The starting design is a minibinder of 84 residues, folded into four helices against a fragment of human Filamin-B, an actin-crosslinking protein.

Target sequence: GSSGSSGRVKESITRTSRAPSVATVGSICDLNLKIPEINSSDMSAHVTSPSGRVTEAEIVPMGKNSHCVRFVPQEMGVHTVSVKYRGQHVTGSPFQFTVGPLGEGG

Starting design: DDLDAELTKLNREYYREFRKANLKDFDKIMKIFERWMRELANLFYRHGVMSKKTARRQMYYQYKHMYYHIKHNPKFIEELLKRQ

Computed backbone of the complex, before any changes:
Amino acid sequence: GSSGSSGRVKESITRTSRAPSVATVGSICDLNLKIPEINSSDMSAHVTSPSGRVTEAEIVPMGKNSHCVRFVPQEMGVHTVSVKYRGQHVTGSPFQFTVGPLGEGG
Amino acid sequence: DDLDAELTKLNREYYREFRKANLKDFDKIMKIFERWMRELANLFYRHGVMSKKTARRQMYYQYKHMYYHIKHNPKFIEELLKRQ
């Protein structure tokens, strides 16, 4: 059988186009990524704060081909989230989040 | 030694500039932030993680968000610096 299926494996990273309207200090921030055919054990993520502090972000598998990069910001301002697979930035990385004051109403 | 190291250095440099600025001078604060975002965009473009157009667009959105926060929370920058 020469049913050579030409099914291409699509590497795509789709961030949820959800601008955080309520990203505040002390709240959990989730970046939802769809990264097909990638083992989460080979992924890493870190967050660079406005003051230049670097912290690791947790990668939470959310099902097949879905990952959540999770962190809790300790500073207000623009944070940059770097998501890497085997040391290389995934498509769309680095991502930016603007974080507001604690207790700010949405 | 890569994008992350340069990003950290850049953020520290501008954070220091904010600490020296007159926090009540809205126009000056926003000019400092504009320069910061412009340099972030250039950094991302130089490292090949974004096109020039995409980097400029993302910088504009971050500028708008910061403008909103400072406008609606006049002490925002003071709180930012105190929290470290």
């Amino acid at each position: 059988g020469s049913s050579g299926s030409s099914g291409r494996v699509k590497e795509s990273i789709t961030r949820t186009s959800r601008a955080p309207s309520v990203a505040t200090v002390g709240s959990i921030c989730d970046l939802n990524l769809k990264i097909p055919e990638i083992n989460s054990s080979d992924m890493s993520a870190h967050v660079t704060s406005p003051s230049g502090r670097v912290t690791e972000a947790e990668i939470v598998p959310m099902g097949k081909n879905s990952h959540c990069v999770r962190f809790v910001p300790q500073e207000m301002g623009v944070h940059t989230v770097s998501v890497k697979y085997r040391g290389q930035h995934v498509t769309g990385s680095p991502f930016q989040f603007t974080v507001g004051p604690l207790g700010e109403g949405g | 030694d890569d994008l992350d190291a340069e990003l950290t250095k850049l953020n520290r440099e501008y954070y220091r500039e904010f600490r020296k600025a007159n926090l009540k001078d809205f126009d000056k604060i926003m000019k400092i932030f504009e320069r910061w975002m412009r340099e972030l965009a250039n950094l991302f473009y130089r490292h090949g993680v974004m096109s020039k157009k995409t980097a400029r667009r993302q910088m504009y959105y971050q500028y708008k968000h910061m403008y909103y926060h400072i406008k609606h929370n006049p002490k925002f920058i003071e709180e930012l610096l105190k929290r470290q």

The binder's first helix lies across the target's strands, from His89 and Pro94 past His46 and Thr48 to the turn at Pro50, Ser51 and Gly52. The second helix adds aromatic side chains against the target's Pro50, Val78 and Pro94. The third meets the strand carrying Gln96 and Thr98, and the fourth rests on the loops around Met76 and Pro101.

We will go through single mutations, each made on the best design so far, which we call the incumbent. However believable they look, all the structures and binding effects here are computed, and none is measured.

## Variant 1: Leu7Ile

Leu7Ile, in the binder's first helix, is predicted to be strongly beneficial. Both side chains pack against the target's Thr48 and Thr80, so the partners stay the same and only the shape differs. Isoleucine branches closer to the backbone, which may fit these two threonines better.

The effect seems to spread. The binder's Met37 now reaches the target's Val78, Phe44 reaches Gln96, and Gln62 gains a hydrogen bond to the backbone of Thr98. This variant becomes the incumbent.

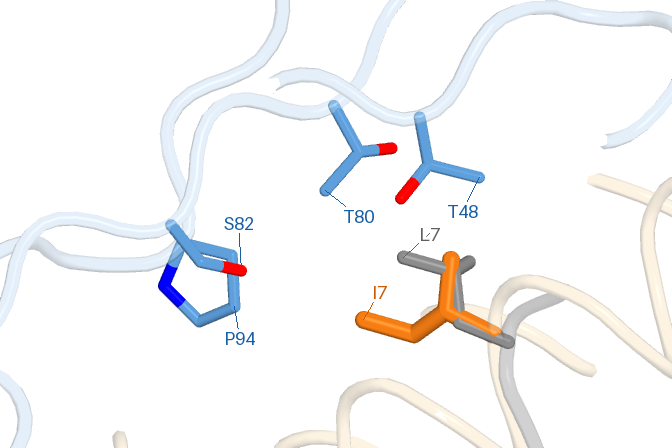
Leu7Ile beside target Thr48, Thr80, Ser82 and Pro94, with the old side chain in gray, the new one in orange and the target's residues in blue. Dashes in these pictures mark polar contacts in a single prediction; the text counts only contacts that most of the models share.

## Variant 2: Met66Phe

In the third helix, Met66Phe is predicted to be strongly deleterious. Methionine packs against the target's Thr98, while phenylalanine finds no lasting partner, and the binder's Gln62 also slips off the target's Val78. A flexible chain can probably settle against this strand in a way that a rigid ring cannot. We keep methionine.

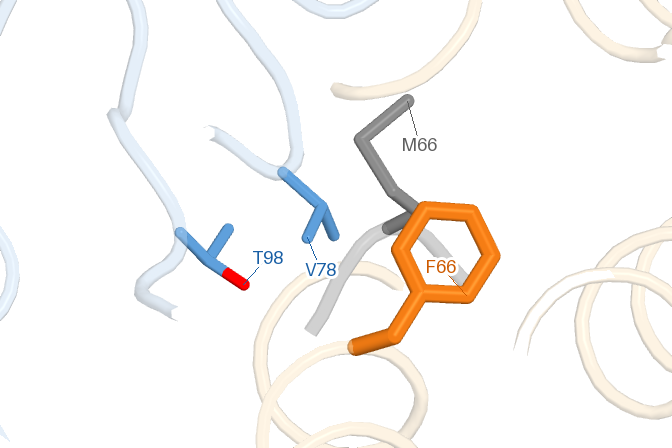
Met66Phe with target Val78 and Thr98.

## Variant 3: Phe76Tyr

Adding a hydroxyl in the fourth helix, with Phe76Tyr, is predicted to be neutral. The ring still sits on the target's Met76, Gly100 and Pro101, and the hydroxyl forms hydrogen bonds to the backbone of Gly77 and Val99. Elsewhere, the binder's Gln58 bonds to the target's Gln96.

Why do more bonds bring no gain? A polar group must give up water to enter an interface, and these bonds may only repay that cost. The incumbent stays.

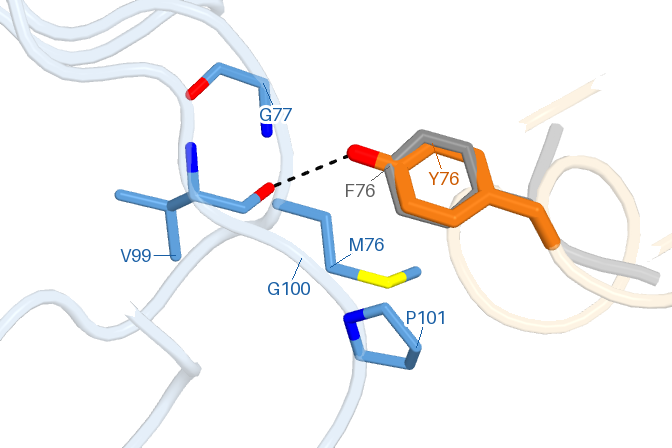
Phe76Tyr with target Met76, Gly77, Val99, Gly100 and Pro101.

## Variant 4: Leu40Val

Leu40Val, in the second helix, is predicted to be deleterious. Neither residue holds a consistent contact with the target, yet the binder's Tyr15 loses its packing against the target's Pro50. Valine is smaller and less suited to a helix, so it may weaken the core that positions the binding face. Leucine remains.

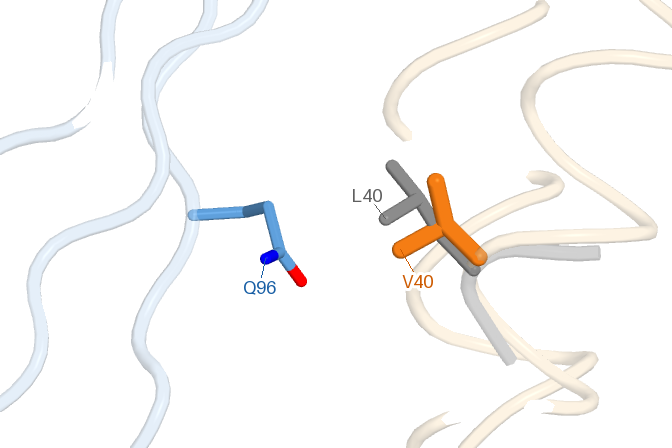
Leu40Val with target Gln96.

## Variant 5: Arg12Glu

The charge reversal Arg12Glu, in the first helix, is predicted to be strongly deleterious. Arginine donates a hydrogen bond to the backbone of the target's Gly52. With glutamate, the binder can no longer be placed reliably on the target. A carboxylate cannot donate that bond and would repel a backbone carbonyl, which plausibly accounts for the loss. The mutation is dropped.

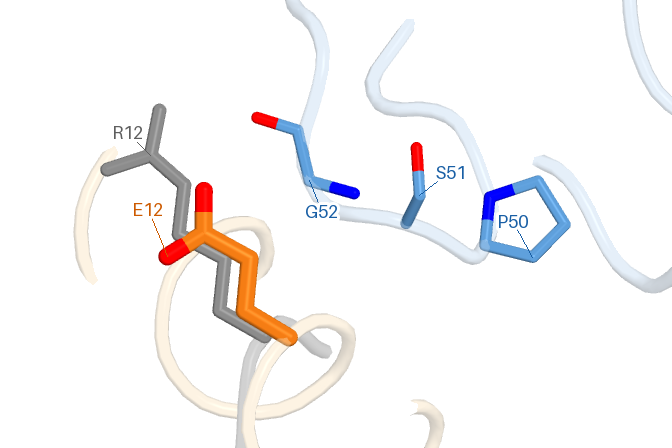
Arg12Glu, laid onto the earlier design's pose, with target Pro50, Ser51 and Gly52.

## Variant 6: Leu3His

Near the start of the same helix, Leu3His is predicted to be strongly deleterious. Leucine packs against the target's His89 and Pro94, two rings that offer a surface for a nonpolar side chain. Histidine is flatter and more polar, and presumably covers that surface poorly. No convincing binding arrangement emerges, and we keep leucine.

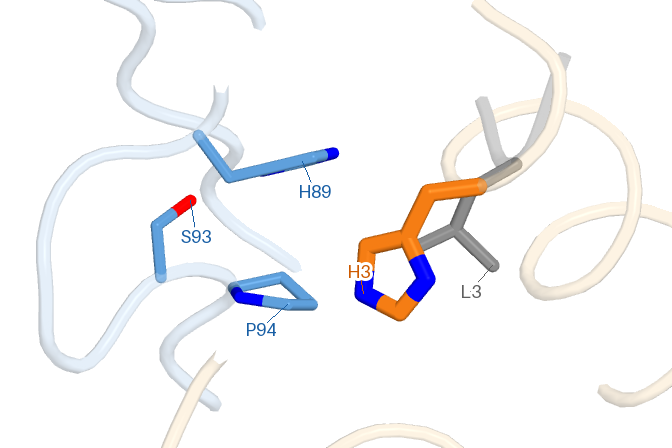
Leu3His with target His89, Ser93 and Pro94.

## Variant 7: Asp4His

One residue along, Asp4His is predicted to be strongly deleterious. Look at how much the aspartate does: it packs against the target's His46, forms hydrogen bonds to His46 and Ser82, and makes a salt bridge with Lys84. Histidine is larger and lacks the negative charge, so it is unlikely to satisfy all three partners. The binder's position becomes uncertain, and the incumbent holds.

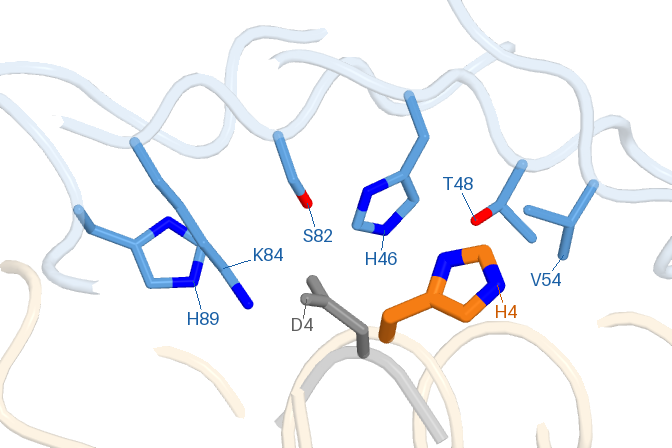
Asp4His, laid onto the earlier design's pose, with target His46, Thr48, Val54, Ser82, Lys84 and His89.

## Variant 8: Tyr15Leu

Farther down the first helix, Tyr15Leu is predicted to be strongly deleterious. In the incumbent, tyrosine lies against the target's Pro50 and Ser51. With leucine, the complex has no dependable geometry. The shorter, forked side chain may lack the reach or shape to cover this turn, so tyrosine stays.

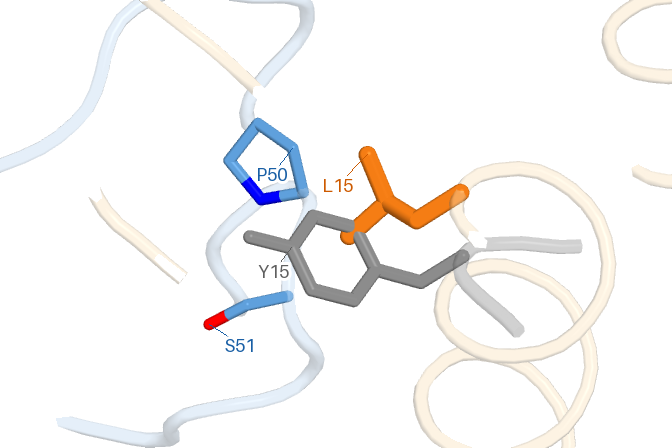
Tyr15Leu with target Pro50 and Ser51.

## Variant 9: Arg12Lys

Arg12Lys, which preserves the positive charge, is predicted to be deleterious. Lysine still touches the target's Gly52, but the backbone hydrogen bond is gone. The binder's Tyr15 also leaves the target's Pro50, and Gln62 leaves Val78.

The penalty is smaller than for glutamate. Together, the two variants suggest that positive charge helps, but that the bond depends on the reach and geometry of arginine's guanidinium group. We retain arginine.

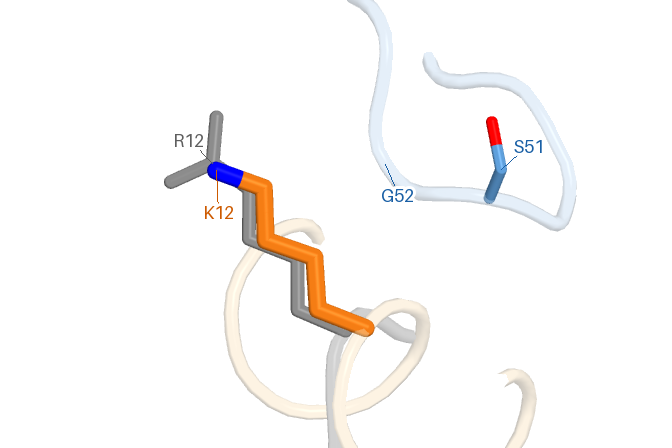
Arg12Lys with target Ser51 and Gly52.

## Variant 10: Asn11Trp

In the middle of the first helix, Asn11Trp is predicted to be strongly deleterious. Asparagine makes a hydrogen bond to the backbone of the target's Ser49, which requires a close approach. The large indole probably disrupts that bond and crowds the site. The model yields no trustworthy placement, and the variant is set aside.

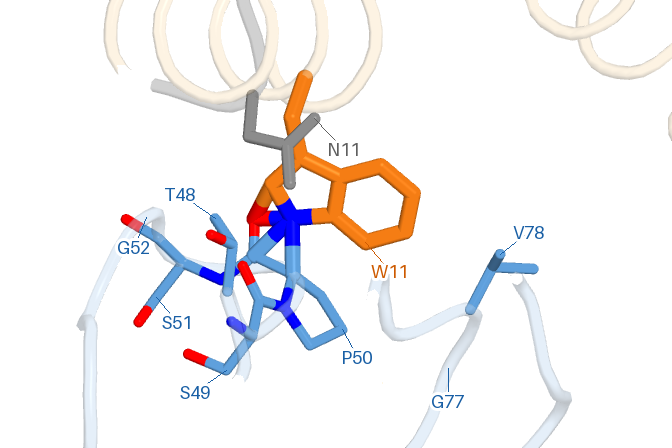
Asn11Trp with target Thr48, Ser49, Pro50, Ser51, Gly52, Gly77 and Val78.

## Variant 11: Tyr68Asn

For Tyr68Asn, in the third helix, the effect is predicted to be neutral. Neither side chain engages the target persistently, which may be why such a large change in size is tolerated. The bond from the binder's Gln58 to the target's Gln96 appears again, with no overall gain. The incumbent is unchanged.

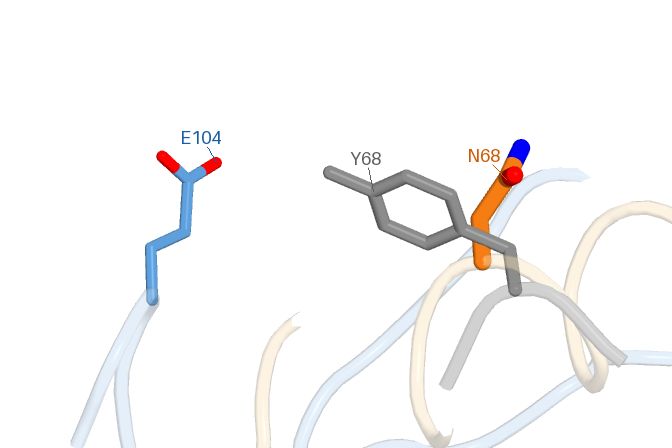
Tyr68Asn with target Glu104.

## Variant 12: Tyr15Met

Back in the first helix, Tyr15Met is predicted to be neutral. Methionine keeps the packing against the target's Pro50 and Ser51. An aromatic ring therefore seems optional, and a long, unbranched chain may reach where leucine does not.

Other contacts trade off. The binder's Asn11 gains the target's Pro50 and Gln58 bonds to Gln96, while Leu3 loses His89, Phe44 loses Gln96, and Gln62 loses its bond to the Thr98 backbone. We continue with tyrosine.

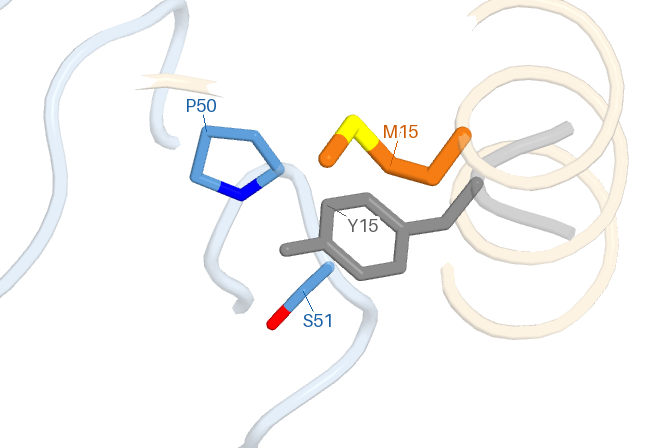
Tyr15Met with target Pro50 and Ser51.

## Variant 13: Glu79Arg

The charge reversal Glu79Arg, in the fourth helix, is predicted to be neutral. Both residues pack against the target's Met76, so the contact probably relies on their methylene groups more than their charged tips. The binder's Gln62 gives up its bond to the backbone of the target's Thr98 at no evident cost. Glutamate stays.

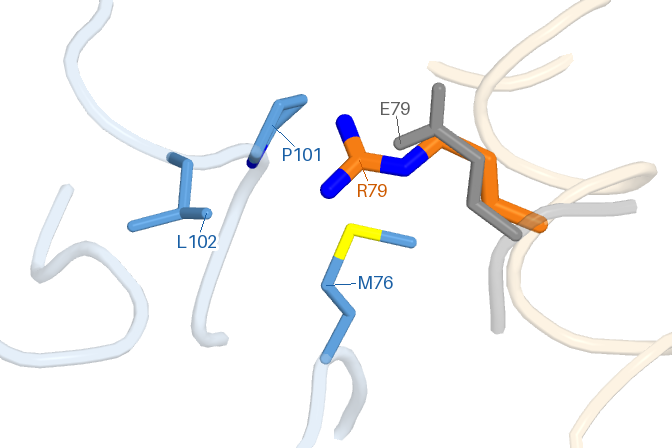
Glu79Arg with target Met76, Pro101 and Leu102.

## Variant 14: Arg83Leu

At the end of the fourth helix, Arg83Leu is predicted to be beneficial. Arginine only grazes the target's Val25, and leucine makes no lasting contact, so local contacts do not explain the gain.

The differences lie in the third helix. The binder's Gln58 bonds to the target's Gln96 and to the backbone of Pro94, while Gln62 loses its bond to the Thr98 backbone. We have seen the Gln96 bond in neutral variants, so the Pro94 bond is the more distinctive feature, though its role is an inference. This is the new incumbent, carrying Leu7Ile and Arg83Leu.

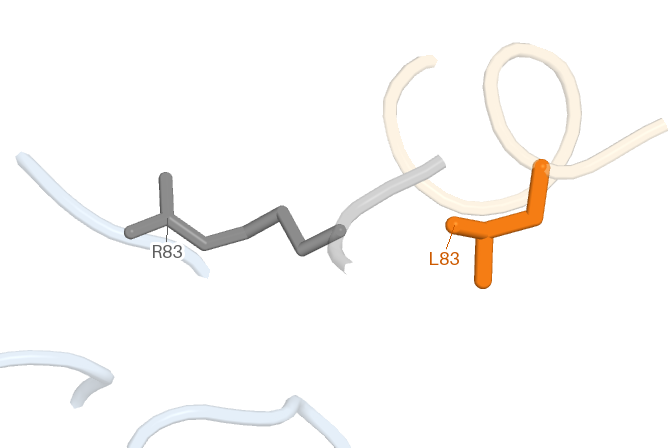
Arg83Leu, with the old binder laid onto the new pose and no target residue close enough to be drawn.

## Variant 15: Phe76Tyr

Made on the new incumbent, Phe76Tyr is predicted to be strongly deleterious. The ring retains the target's Met76, Gly100 and Pro101, but the hydroxyl now bonds only to the Gly77 backbone, without Val99. The binder's Lys75 gains packing and a salt bridge with the target's Glu104, while Gln58 loses its bond to the Pro94 backbone.

One bond may be too little to pay for burying the hydroxyl, where two broke even. Whatever the cause, a mutation that looks harmless in one background can be costly in another. We keep phenylalanine.

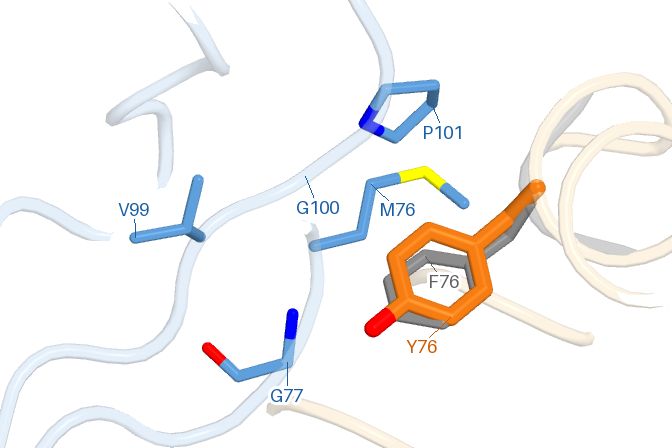
Phe76Tyr with target Met76, Gly77, Val99, Gly100 and Pro101.

## Variant 16: Thr54Asp

Early in the third helix, Thr54Asp is predicted to be deleterious. Neither residue stays in contact with the target, and no other contact changes, so the interface offers no explanation. Threonine is retained.

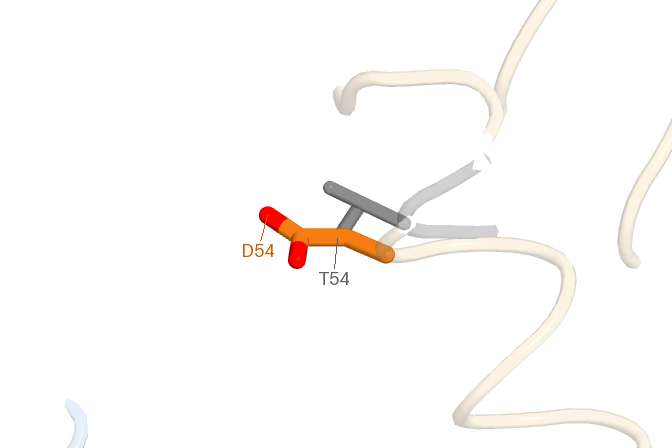
Thr54Asp, with no target residue close enough to be drawn.

## What this target wants

The best design carries Leu7Ile and Arg83Leu. It is predicted to be a large improvement on the start, and its interface is modelled with confidence.

Final design: DDLDAEITKLNREYYREFRKANLKDFDKIMKIFERWMRELANLFYRHGVMSKKTARRQMYYQYKHMYYHIKHNPKFIEELLKLQ

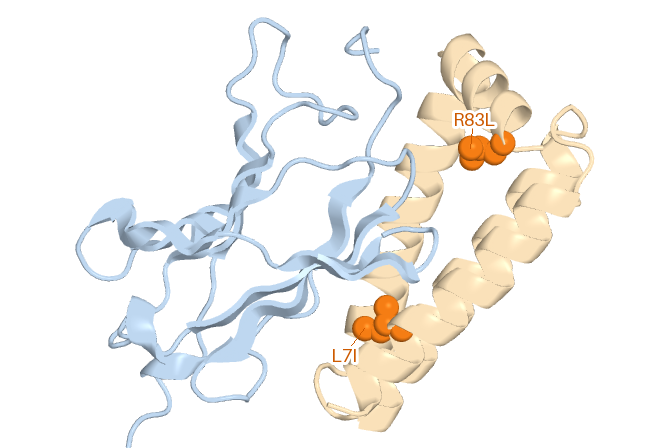
The whole final complex, with the target in pale blue, the binder in pale orange and the side chains that differ from the start as orange spheres.

The predictions favor a closely fitted first helix. They want a nonpolar side chain at binder position 3 against the target's His89 and Pro94, aspartate at 4 among His46, Ser82 and Lys84, and isoleucine at 7 on Thr48 and Thr80. The binder's Asn11 and Arg12 supply bonds to the target's backbone at Ser49 and Gly52, and position 15 covers Pro50 and Ser51 with either tyrosine or methionine.

Across the rest of the face, the models favor flexible methionine at binder position 66 and phenylalanine at 76, the latter against the target's Met76, Gly100 and Pro101. The binder's Phe33, Trp36 and Phe44 add packing, and Gln58 and Gln62 bond along the target's Pro94 to Thr98 stretch, though none of these is mutated here. Away from the contacts, leucine is preferred at binder positions 40 and 83 and threonine at 54, while 68 and 79 tolerate the changes tried.

The predictions argue against histidine at binder positions 3 and 4, bulk at 11, glutamate or even lysine at 12, leucine at 15, a rigid ring at 66 and a hydroxyl at 76. Overall, they favor side chains that fit this surface and preserve its hydrogen bonds over those that simply add size or new polar contacts.